The target was an Activator of Hsp90 ATPase 1 family protein.

Target sequence: MLANLKKGEHGYIARFERYEEHSVEKVWSMLTENDKLATWFSELRIDELRKGGIIKFDMQDGTFEEFTITDFKLNSVLEFTWDKDLVRFELYPEQDGCLLVLIEKIETITDHTPRDLAGWHVCLEVIQALLDGRKIDSREEEWEQWYEKYVVAVKEVLV

Starting minibinder sequence: MLEQIARIIARVLRVMNSPFFRIVLRRLEEYVFEFLDEKDADDELKEEIERYFELAENGDGDDAVEILRHLLWRVLRFDDEDEEEEEEE

Co-folded model of the target and the binder:
């Protein structure tokens, strides 16, 4: 399902929702345990899982980009800096699973915003497939299909 | 520095369909302009390179690949021309 994109108080909000047929704890481990994180994005590593902690992105040139955890609540909330934006995961227990919410708080929409939104969209598809024990046949093909839709969605929010 | 630029371009190509694309592209831009400044590149070339980065940000996967190849080729050509000038002096 396409993210809901709208103007917020200090920029724009993109909201993704995914129902997971898995416990909150299992979904949380996909986001926060380094060996699980590596299965959907191998460059990321959490140094310290707490508010004020650091998530590292391996630039593979001997350096790391660092993202600061700005909000944290065990099994519920993980928010961190993302360049000039914020990325926020929220988990809500459901009777038969978990609602995973991804919120991107976008300071300014730019020409690369549709690319970023498509990237997060496909990350959520990969996370769900891994939780379900499935493989995605082609991440690249999935991304291209959703990218075209996010180009339209971004144009529509710009008035 | 050319080796670092080539490695980072390969990295950009690997993350083109992820939310991390712009972060890696920004690092590439920093390296390329550091290189151009070190070699005293003129403003016309710097403006040309800026346009390549703008096009790469706006392209789909196939377009961005071609744009980044052209960018690398342009930087390599500049470096070859700069070395020829140094040897003549």
């Amino acid at each position: 399902m396409l993210a809901n994109l709208k103007k917020g108080e200090h920029g724009y909000i993109a909201r993704f929702e995914r129902y997971e047929e898995h416990s909150v704890e299992k979904v949380w481990s996909m986001l926060t345990e380094n060996d699980k994180l590596a299965t959907w994005f191998s460059e990321l590593r959490i140094d310290e899982l707490r508010k004020g902690g650091i998530i590292k992105f391996d630039m593979q040139d001997g350096t790391f980009e660092e993202f600061t955890i700005t909000d944290f609540k065990l099994n519920s909330v993980l928010e961190f800096t993302w360049d000039k934006d914020l990325v926020r995961f929220e988990l809500y227990p459901e009777q038969d699973g978990c609602l995973l919410v991804l919120i991107e708080k976008i300071e300014t929409i730019t020409d690369h915003t549709p690319r970023d939104l498509a990237g997060w969209h496909v990350c959520l598809e990969v996370i769900q497939a891994l939780l379900d024990g499935r493989k995605i046949d082609s991440r690249e093909e999935e991304w291209e299909q959703w990218y075209e839709k996010y180009v339209v969605a971004v144009k529509e929010v710009l008035v | 520095m050319l080796e670092q630029i080539a490695r980072i371009i390969a990295r950009v190509l690997r993350v083109m369909n992820s939310p991390f694309f712009r972060i890696v592209l920004r690092r590439l831009e920093e390296y390329v302009f550091e290189f151009l400044d070190e070699k005293d590149a003129d403003d016309e070339l710097k403006e040309e390179i800026e346009r390549y980065f703008e096009l790469a940000e706006n392209g789909d996967g196939d377009d961005a690949v071609e744009i980044l190849r052209h960018l690398l080729w342009r930087v390599l050509r500049f470096d070859d021309e700069d070395e020829e000038e140094e040897e003549e002096e």

All structures and binding outcomes below were computed predictions, and none was tested by experiment.

## Mutant 1: Val24→Ile and Ala56→Gly

Together, Val24→Ile and Ala56→Gly were a predicted loser for binding against the starting design, which served as the first parent. Binder Val24, in helix 2, had rested against target Phe57 and Met59, while binder Ala56, in helix 3, only grazed target Arg115. The mutant could not be placed reliably on the target. A bulkier isoleucine may have crowded the hydrophobic patch, or glycine may have loosened its helix, but the two effects were not separated. The parent was retained.

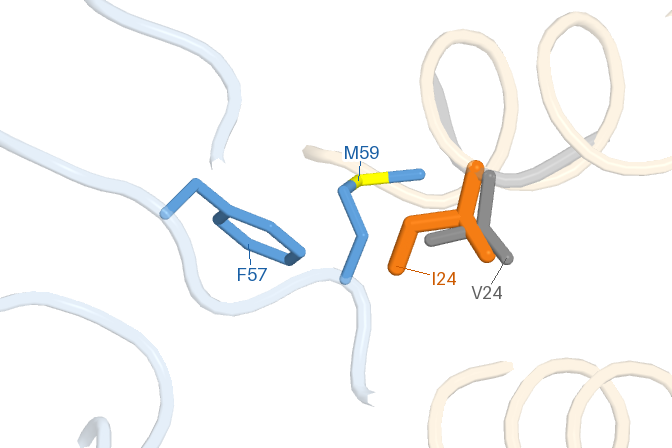
Binder Val24→Ile beside target Phe57 and Met59, with the old side chain in gray, the new one in orange and target residues in blue. These views use one predicted model apiece and draw its polar contacts as dashes; the text goes by what most predictions agree on, which may be fewer bonds.

## Mutant 2: Met16→Val

Met16→Val left the binder about as potent as the parent in modelled binding. This loop residue hydrogen-bonded to target Arg115 through its backbone, and valine did the same. The side chain probably mattered little because it did not supply the bond. The substitution was not adopted.

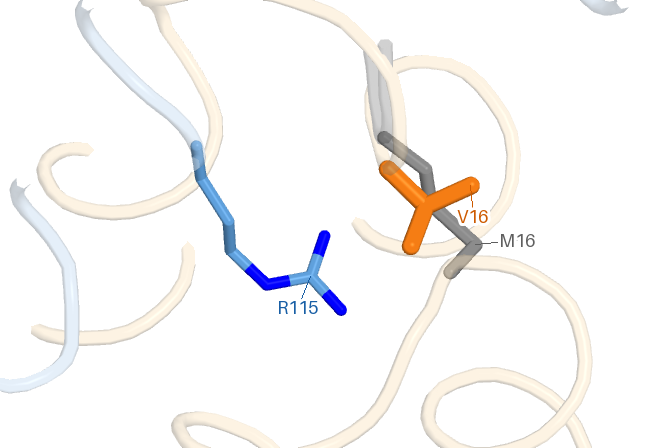
Binder Met16→Val beside target Arg115.

## Mutant 3: Arg14→Trp, Arg22→Lys and Arg27→Gln

Incorporating Arg14→Trp, Arg22→Lys and Arg27→Gln was predicted to reduce affinity. In helix 1, binder Arg14 had formed a salt bridge with target Glu43 and a hydrogen bond to Gln60. In helix 2, binder Arg22 had paired with target Asp83, Asp85 and Asp116, and binder Arg27 with target Asp61 and Glu65.

No dependable bound structure emerged for the mutant. Removing two positive charges and shortening a third charged side chain plausibly weakened the match to this acidic surface, although no single substitution could be blamed. The parent was kept.

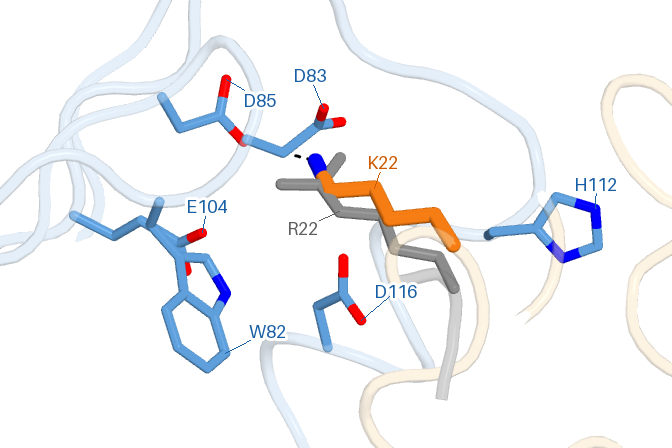
Binder Arg22→Lys among target Trp82, Asp83, Asp85, Glu104, His112 and Asp116.

## Mutant 4: Arg11→His, Phe21→Ser and Glu57→Ala

The mutant carrying Arg11→His, Phe21→Ser and Glu57→Ala showed better predicted binding. In helix 1, binder His11 replaced the arginine's salt bridge to target Glu43 with a hydrogen bond. It stayed against target Gln60 and newly contacted Met59, hydrogen-bonding to its backbone. In helix 2, binder Phe21 had leaned on target Arg115, whereas serine made only glancing contact. In helix 3, binder Ala57 remained against target His112 and gained a backbone hydrogen bond to Arg115.

The new hydrogen bonds may have outweighed the lost packing, but the gain belonged to the set as a whole. This mutant became the parent.

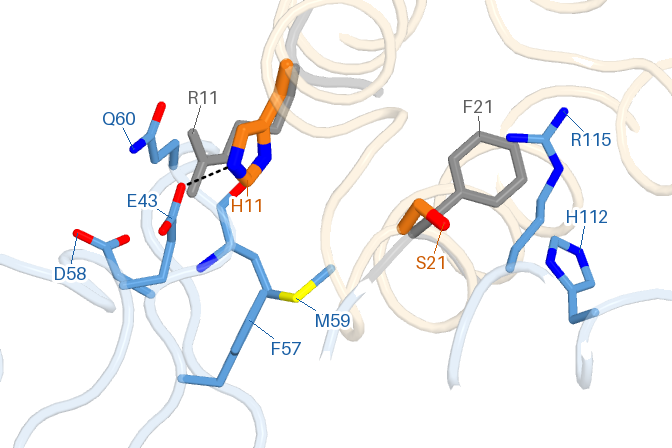
Binder Arg11→His and Phe21→Ser with target Glu43, Met59, Gln60, His112 and Arg115.

## Mutant 5: Arg22→Tyr, Ala57→Asp and Asp60→Ser

Arg22→Tyr, Ala57→Asp and Asp60→Ser were evaluated together, and the computed effect on binding was neutral. Binder Tyr22 still lay against target Asp83 and His112 but lost the arginine's salt bridges, and binder Arg26 also parted from target Asp83. Binder Asp57 contacted target Asp111 and His112 without the backbone bond to Arg115, while binder Ser60 preserved a loop contact with target Tyr147.

New hydrogen bonds, from binder Ser21 to target His112 and from the binder Gly61 backbone to target Glu144, may have compensated. The salt bridges of binder Arg22 thus appeared dispensable in this combination. The parent was unchanged.

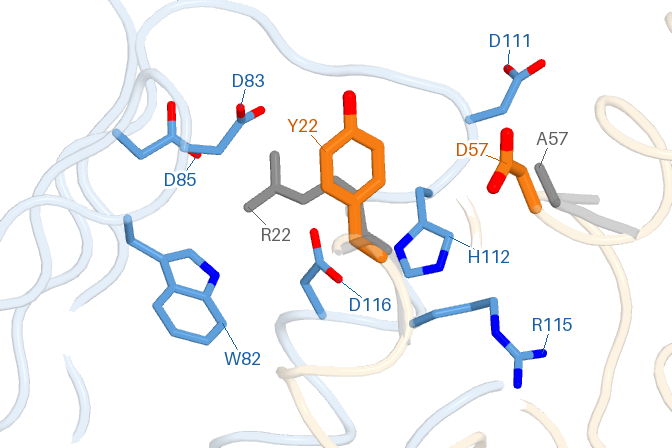
Binder Arg22→Tyr and Ala57→Asp with target Asp83, Asp85, Asp111, His112, Arg115 and Asp116.

## Mutant 6: His11→Met, Ser18→Thr and Asp60→Ser

The mutant combining His11→Met, Ser18→Thr and Asp60→Ser was compared with the parent, and its predicted binding was judged equivalent. Binder Met11 gave up the histidine's hydrogen bonds and nestled against target Glu43, Phe57 and Gln60. In the loops, binder Thr18 reached target Phe41, while binder Ser60 only brushed target Tyr147. Binder Arg14 also regained its salt bridge with target Glu43. Gains and losses apparently balanced, and none of the substitutions was carried forward.

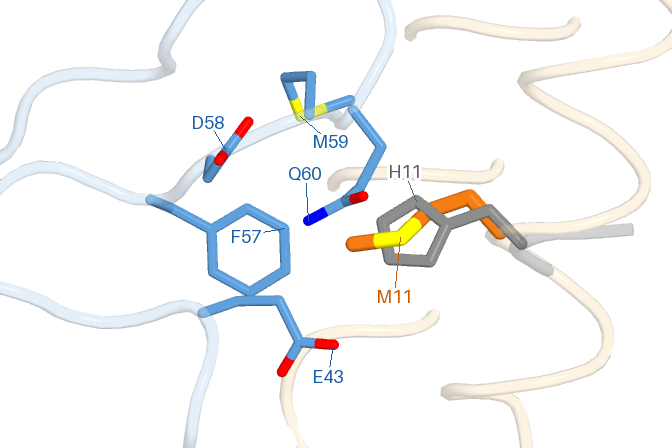
Binder His11→Met beside target Glu43, Phe57, Asp58, Met59 and Gln60.

## Mutant 7: His11→Tyr and Arg14→Ile

The pairing of His11→Tyr with Arg14→Ile came out a loser in modelled binding. Binder Tyr11 kept a hydrogen bond to target Glu43 but not the one to the Met59 backbone. Binder Ile14 made no consistent contact, whereas arginine had hydrogen-bonded to target Gln60. Because mutant 6 had tolerated losing the bond to target Met59, the short, nonpolar isoleucine was the likelier cause, though it was not tested alone. The parent was retained.

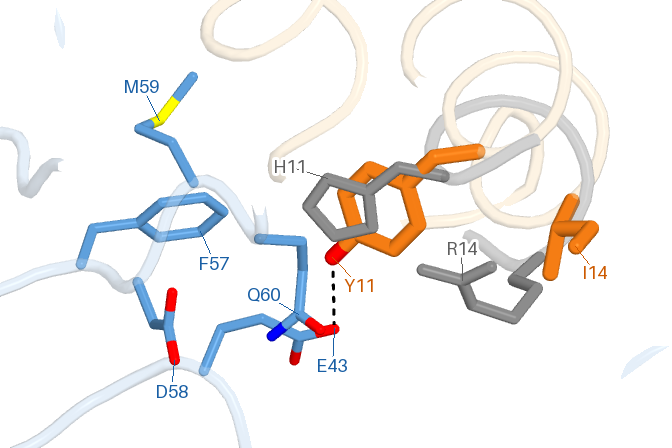
Binder His11→Tyr and Arg14→Ile beside target Glu43, Phe57, Asp58, Met59 and Gln60.

## Mutant 8: Pro19→Ala

Pro19→Ala was predicted to render the binder less potent than the parent. Binder Pro19, in the loop before helix 2, had fitted against target Phe41, Gly119, Trp120 and Cys123, of which alanine reached only Gly119 and Trp120. Around target His112, binder Ser21 and Arg22 gained hydrogen bonds while binder Ala57 lost contact. In this parent, the smaller side chain seemingly filled the hydrophobic site less well, and the mutant was set aside.

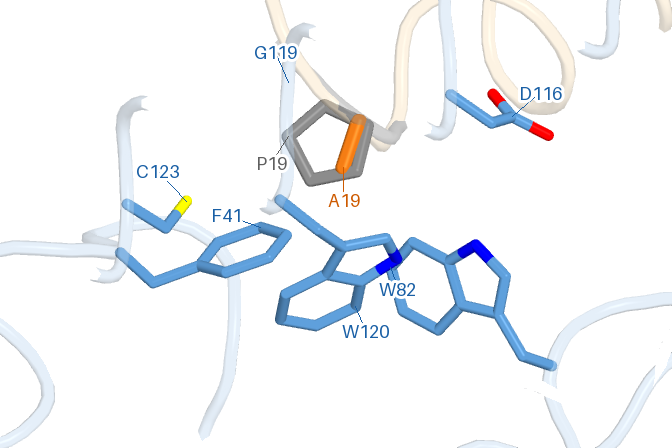
Binder Pro19→Ala among target Phe41, Trp82, Gly119, Trp120 and Cys123.

## Mutant 9: Arg27→Leu

Introducing Arg27→Leu reduced the computed affinity. Leucine preserved the contact between binder helix 2 and target Met59, but could not reproduce the salt bridges to target Asp61 and Glu65 or the hydrogen bond to Thr63. Binder His11 also lost its hydrogen bond to target Glu43, while binder Pro19 and Phe20 gained some packing. This single substitution suggested that the arginine's charged tip mattered beyond its aliphatic stem. The parent was kept.

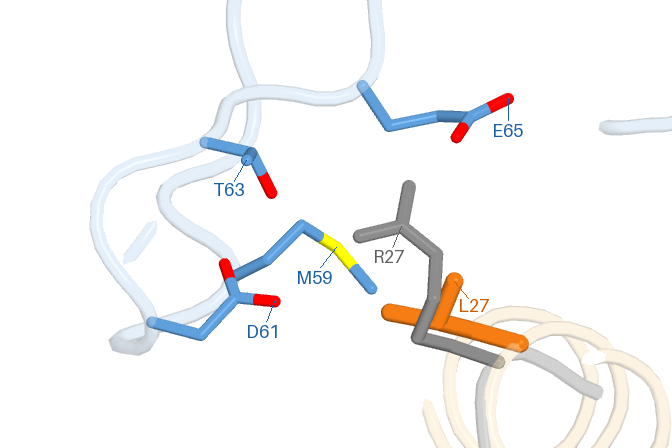
Binder Arg27→Leu beside target Met59, Asp61, Thr63 and Glu65.

## Mutant 10: Asn17→Arg

The Asn17→Arg mutant showed better modelled binding. Binder Asn17, a loop residue, had rested on target Trp143. Arginine kept that contact, extended to target Glu140 and formed a salt bridge with Glu144. The backbones of binder Gly59 and Gly61 also gained hydrogen bonds to target Tyr147 and Glu144, respectively. A long cationic side chain probably suited this target helix, where glutamates flanked an aromatic ring. The mutant became the parent.

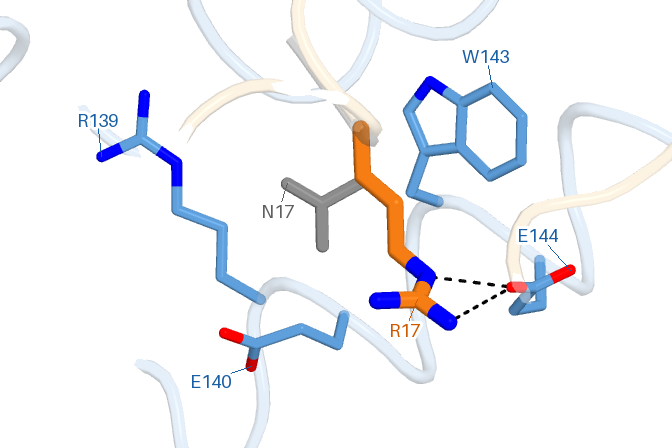
Binder Asn17→Arg beside target Arg139, Glu140, Trp143 and Glu144.

## Mutant 11: Arg14→Glu, Ser18→Asn and Asp60→Tyr

Arg14→Glu, Ser18→Asn and Asp60→Tyr were assessed jointly, and the prediction for binding was strongly unfavorable. In the parent, binder Arg14 had hydrogen-bonded to target Gln60, and binder Ser18 had contacted target Phe41. Binder Asp60 had lain against target Tyr147, near the like-charged Glu144, with a backbone bond to Arg115.

The mutant's placement was too uncertain to assign contacts. Glutamate may have been repelled by target Glu43, or the larger loop residues may have fitted poorly. All three substitutions were discarded.

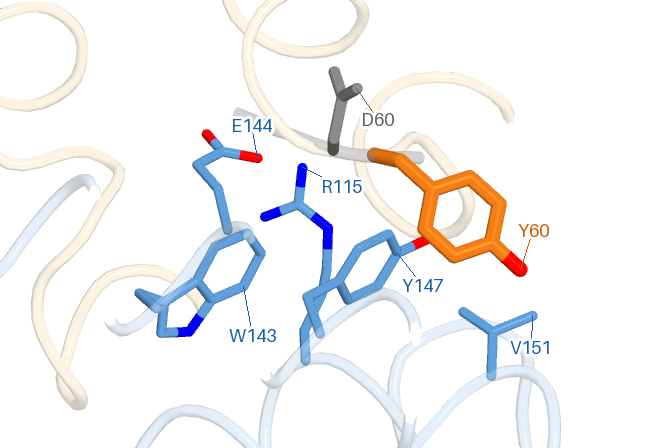
Binder Asp60→Tyr, laid onto the parent's pose, with target Arg115, Trp143, Glu144, Tyr147 and Val151.

## Mutant 12: Pro19→Ala, Phe20→Ala and Gly59→Ala

When the mutant with Pro19→Ala, Phe20→Ala and Gly59→Ala was set against the parent, its predicted binding was judged better. Binder Ala19 contacted target Phe41, Gly119 and Trp120, giving up Cys123. At the start of helix 2, binder Ala20 retained target Phe41 and Phe57 but lost Leu44, Trp82 and Trp120. Binder Ala59, in a loop, kept its backbone bond to target Arg115 but not to Tyr147. Elsewhere, binder Arg7, Ile8 and Ile23 gained contacts with target Asp61, Met59 and Phe57, respectively, while some other packing was lost.

The contacts did not clearly explain the improvement. Pro19→Ala alone had been unfavorable in an earlier parent, so its cost was either outweighed or dependent on context; shrinking two neighbors together may have let the binder settle differently. All three substitutions were carried forward.

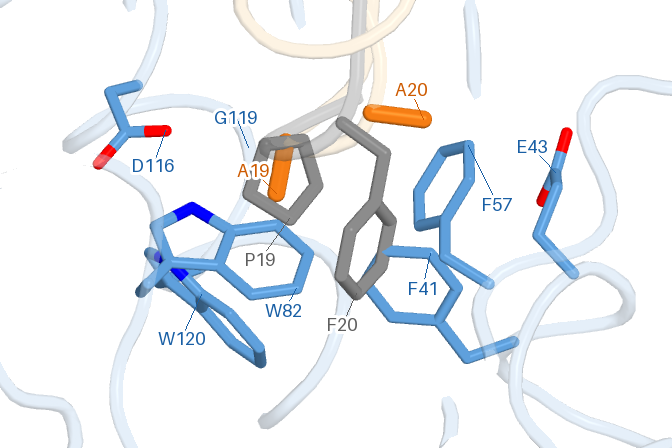
Binder Pro19→Ala and Phe20→Ala among target Phe41, Phe57, Trp82, Gly119 and Trp120.

## Mutant 13: Met16→Val and Asn58→Arg

Met16→Val with Asn58→Arg was a predicted winner for binding. Binder Val16 no longer packed against target Arg115 but kept its backbone bond to it. At the end of helix 3, binder Arg58 turned a hydrogen bond with target Asp111 into a salt bridge and maintained its backbone bond to Tyr147. Binder Ala59 also bonded to that tyrosine through its backbone.

Since Met16→Val had been neutral alone, albeit in the starting design, the new charge pair was the more probable source of the gain. Both substitutions entered the parent.

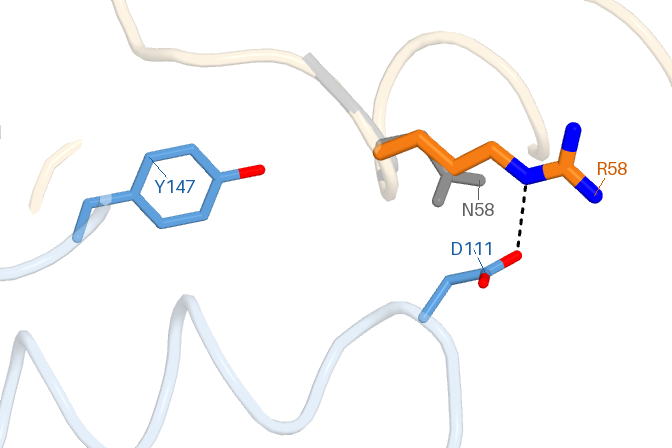
Binder Asn58→Arg beside target Asp111 and Tyr147.

## Mutant 14: Gly61→Pro

Gly61→Pro left the binder less potent than the parent in computed binding. Binder Gly61, at the start of helix 4, had made a backbone hydrogen bond to target Glu144. Proline, which has no amide hydrogen to donate, lost this bond and leaned on target Trp143 instead. Binder Val16 and Arg58 lost their backbone bonds to target Arg115 and Tyr147, respectively, and binder Leu25 left target His112. Although binder Ala56 gained a backbone bond to target Arg115, the rigid ring appeared to have disturbed the surrounding network. The parent was retained.

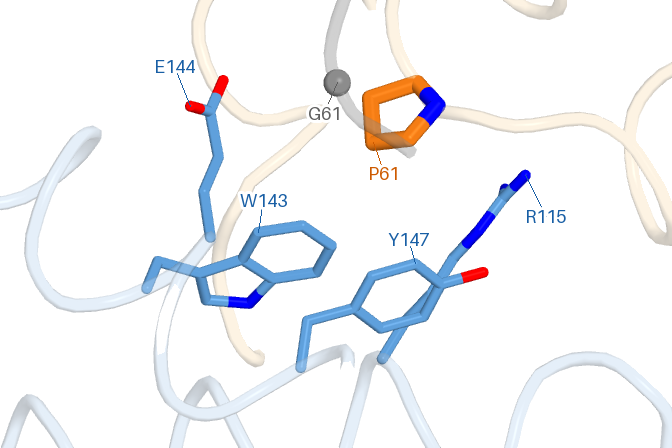
Binder Gly61→Pro with target Arg115, Trp143, Glu144 and Tyr147.

## Mutant 15: Arg14→Gln, Asp37→Arg and Gly61→Pro

Incorporating Arg14→Gln, Asp37→Arg and Gly61→Pro lowered the predicted affinity. Binder Gln14 only skimmed target Gln60, which instead hydrogen-bonded to binder His11. Binder position 37, in helix 2, made no lasting target contact with either side chain. Binder Pro61 again rested on target Trp143, with the same losses as in mutant 14, so proline alone could have accounted for the result. The parent was unchanged.

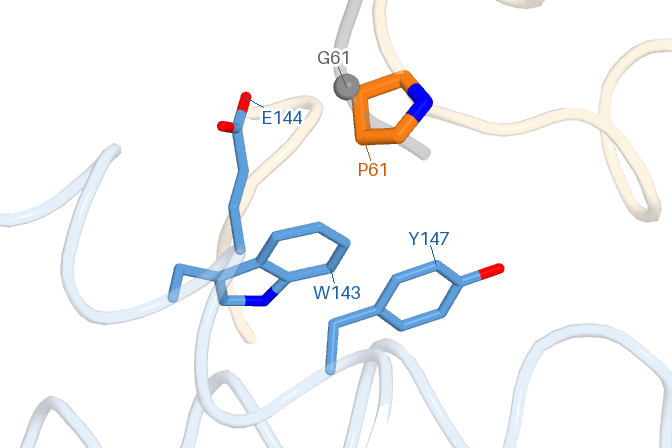
Binder Gly61→Pro beside target Trp143, Glu144 and Tyr147.

## Final design and target preferences

Mutant 13 was the best design overall, with a confidently modelled interface and far better predicted binding than the start. It carried Arg11→His, Met16→Val, Asn17→Arg, Pro19→Ala, Phe20→Ala, Phe21→Ser, Glu57→Ala, Asn58→Arg and Gly59→Ala.

Final sequence: MLEQIARIIAHVLRVVRSAASRIVLRRLEEYVFEFLDEKDADDELKEEIERYFELAARADGDDAVEILRHLLWRVLRFDDEDEEEEEEE

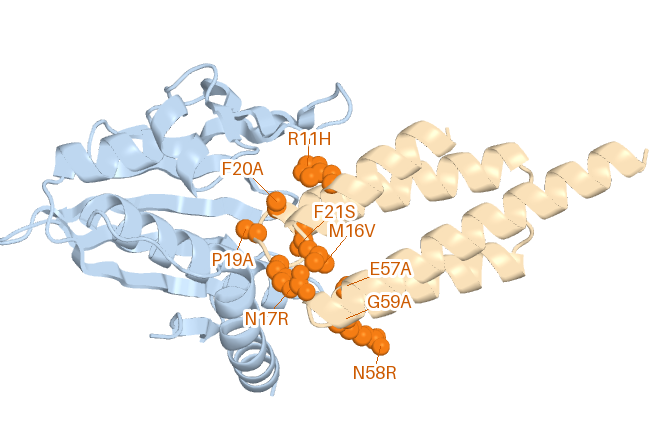
The final complex, with the target in pale blue, the binder in pale orange and side chains that differ from the start as orange spheres.

The predictions favored long, positively charged binder side chains facing the target's acidic residues. Single substitutions supported Arg17 against target Glu144, and Arg27 against target Asp61 and Glu65. Support was less direct for binder Arg58 against target Asp111, and for binder Arg14, which was replaced only in combinations, all unfavorable. Binder Arg22 engaged the acidic cluster around target Asp83, although tyrosine was tolerated there in one combination.

At the hydrophobic patch formed by target Phe41, Phe57, Met59 and Trp120, the favored binder presented small nonpolar residues at positions 19 and 20 together, alongside aliphatic Ile23 and Val24. Its His11 supplied hydrogen bonds at the edge, and was adopted along with small side chains at positions 21 and 57. The binder backbone at positions 16, 58, 59 and 61 held target Arg115, Glu144 and Tyr147.

The predictions argued against proline at binder position 61, removing the charge of binder Arg27 or probably Arg14, combining Val24→Ile with Ala56→Gly, and trimming binder Pro19 on its own.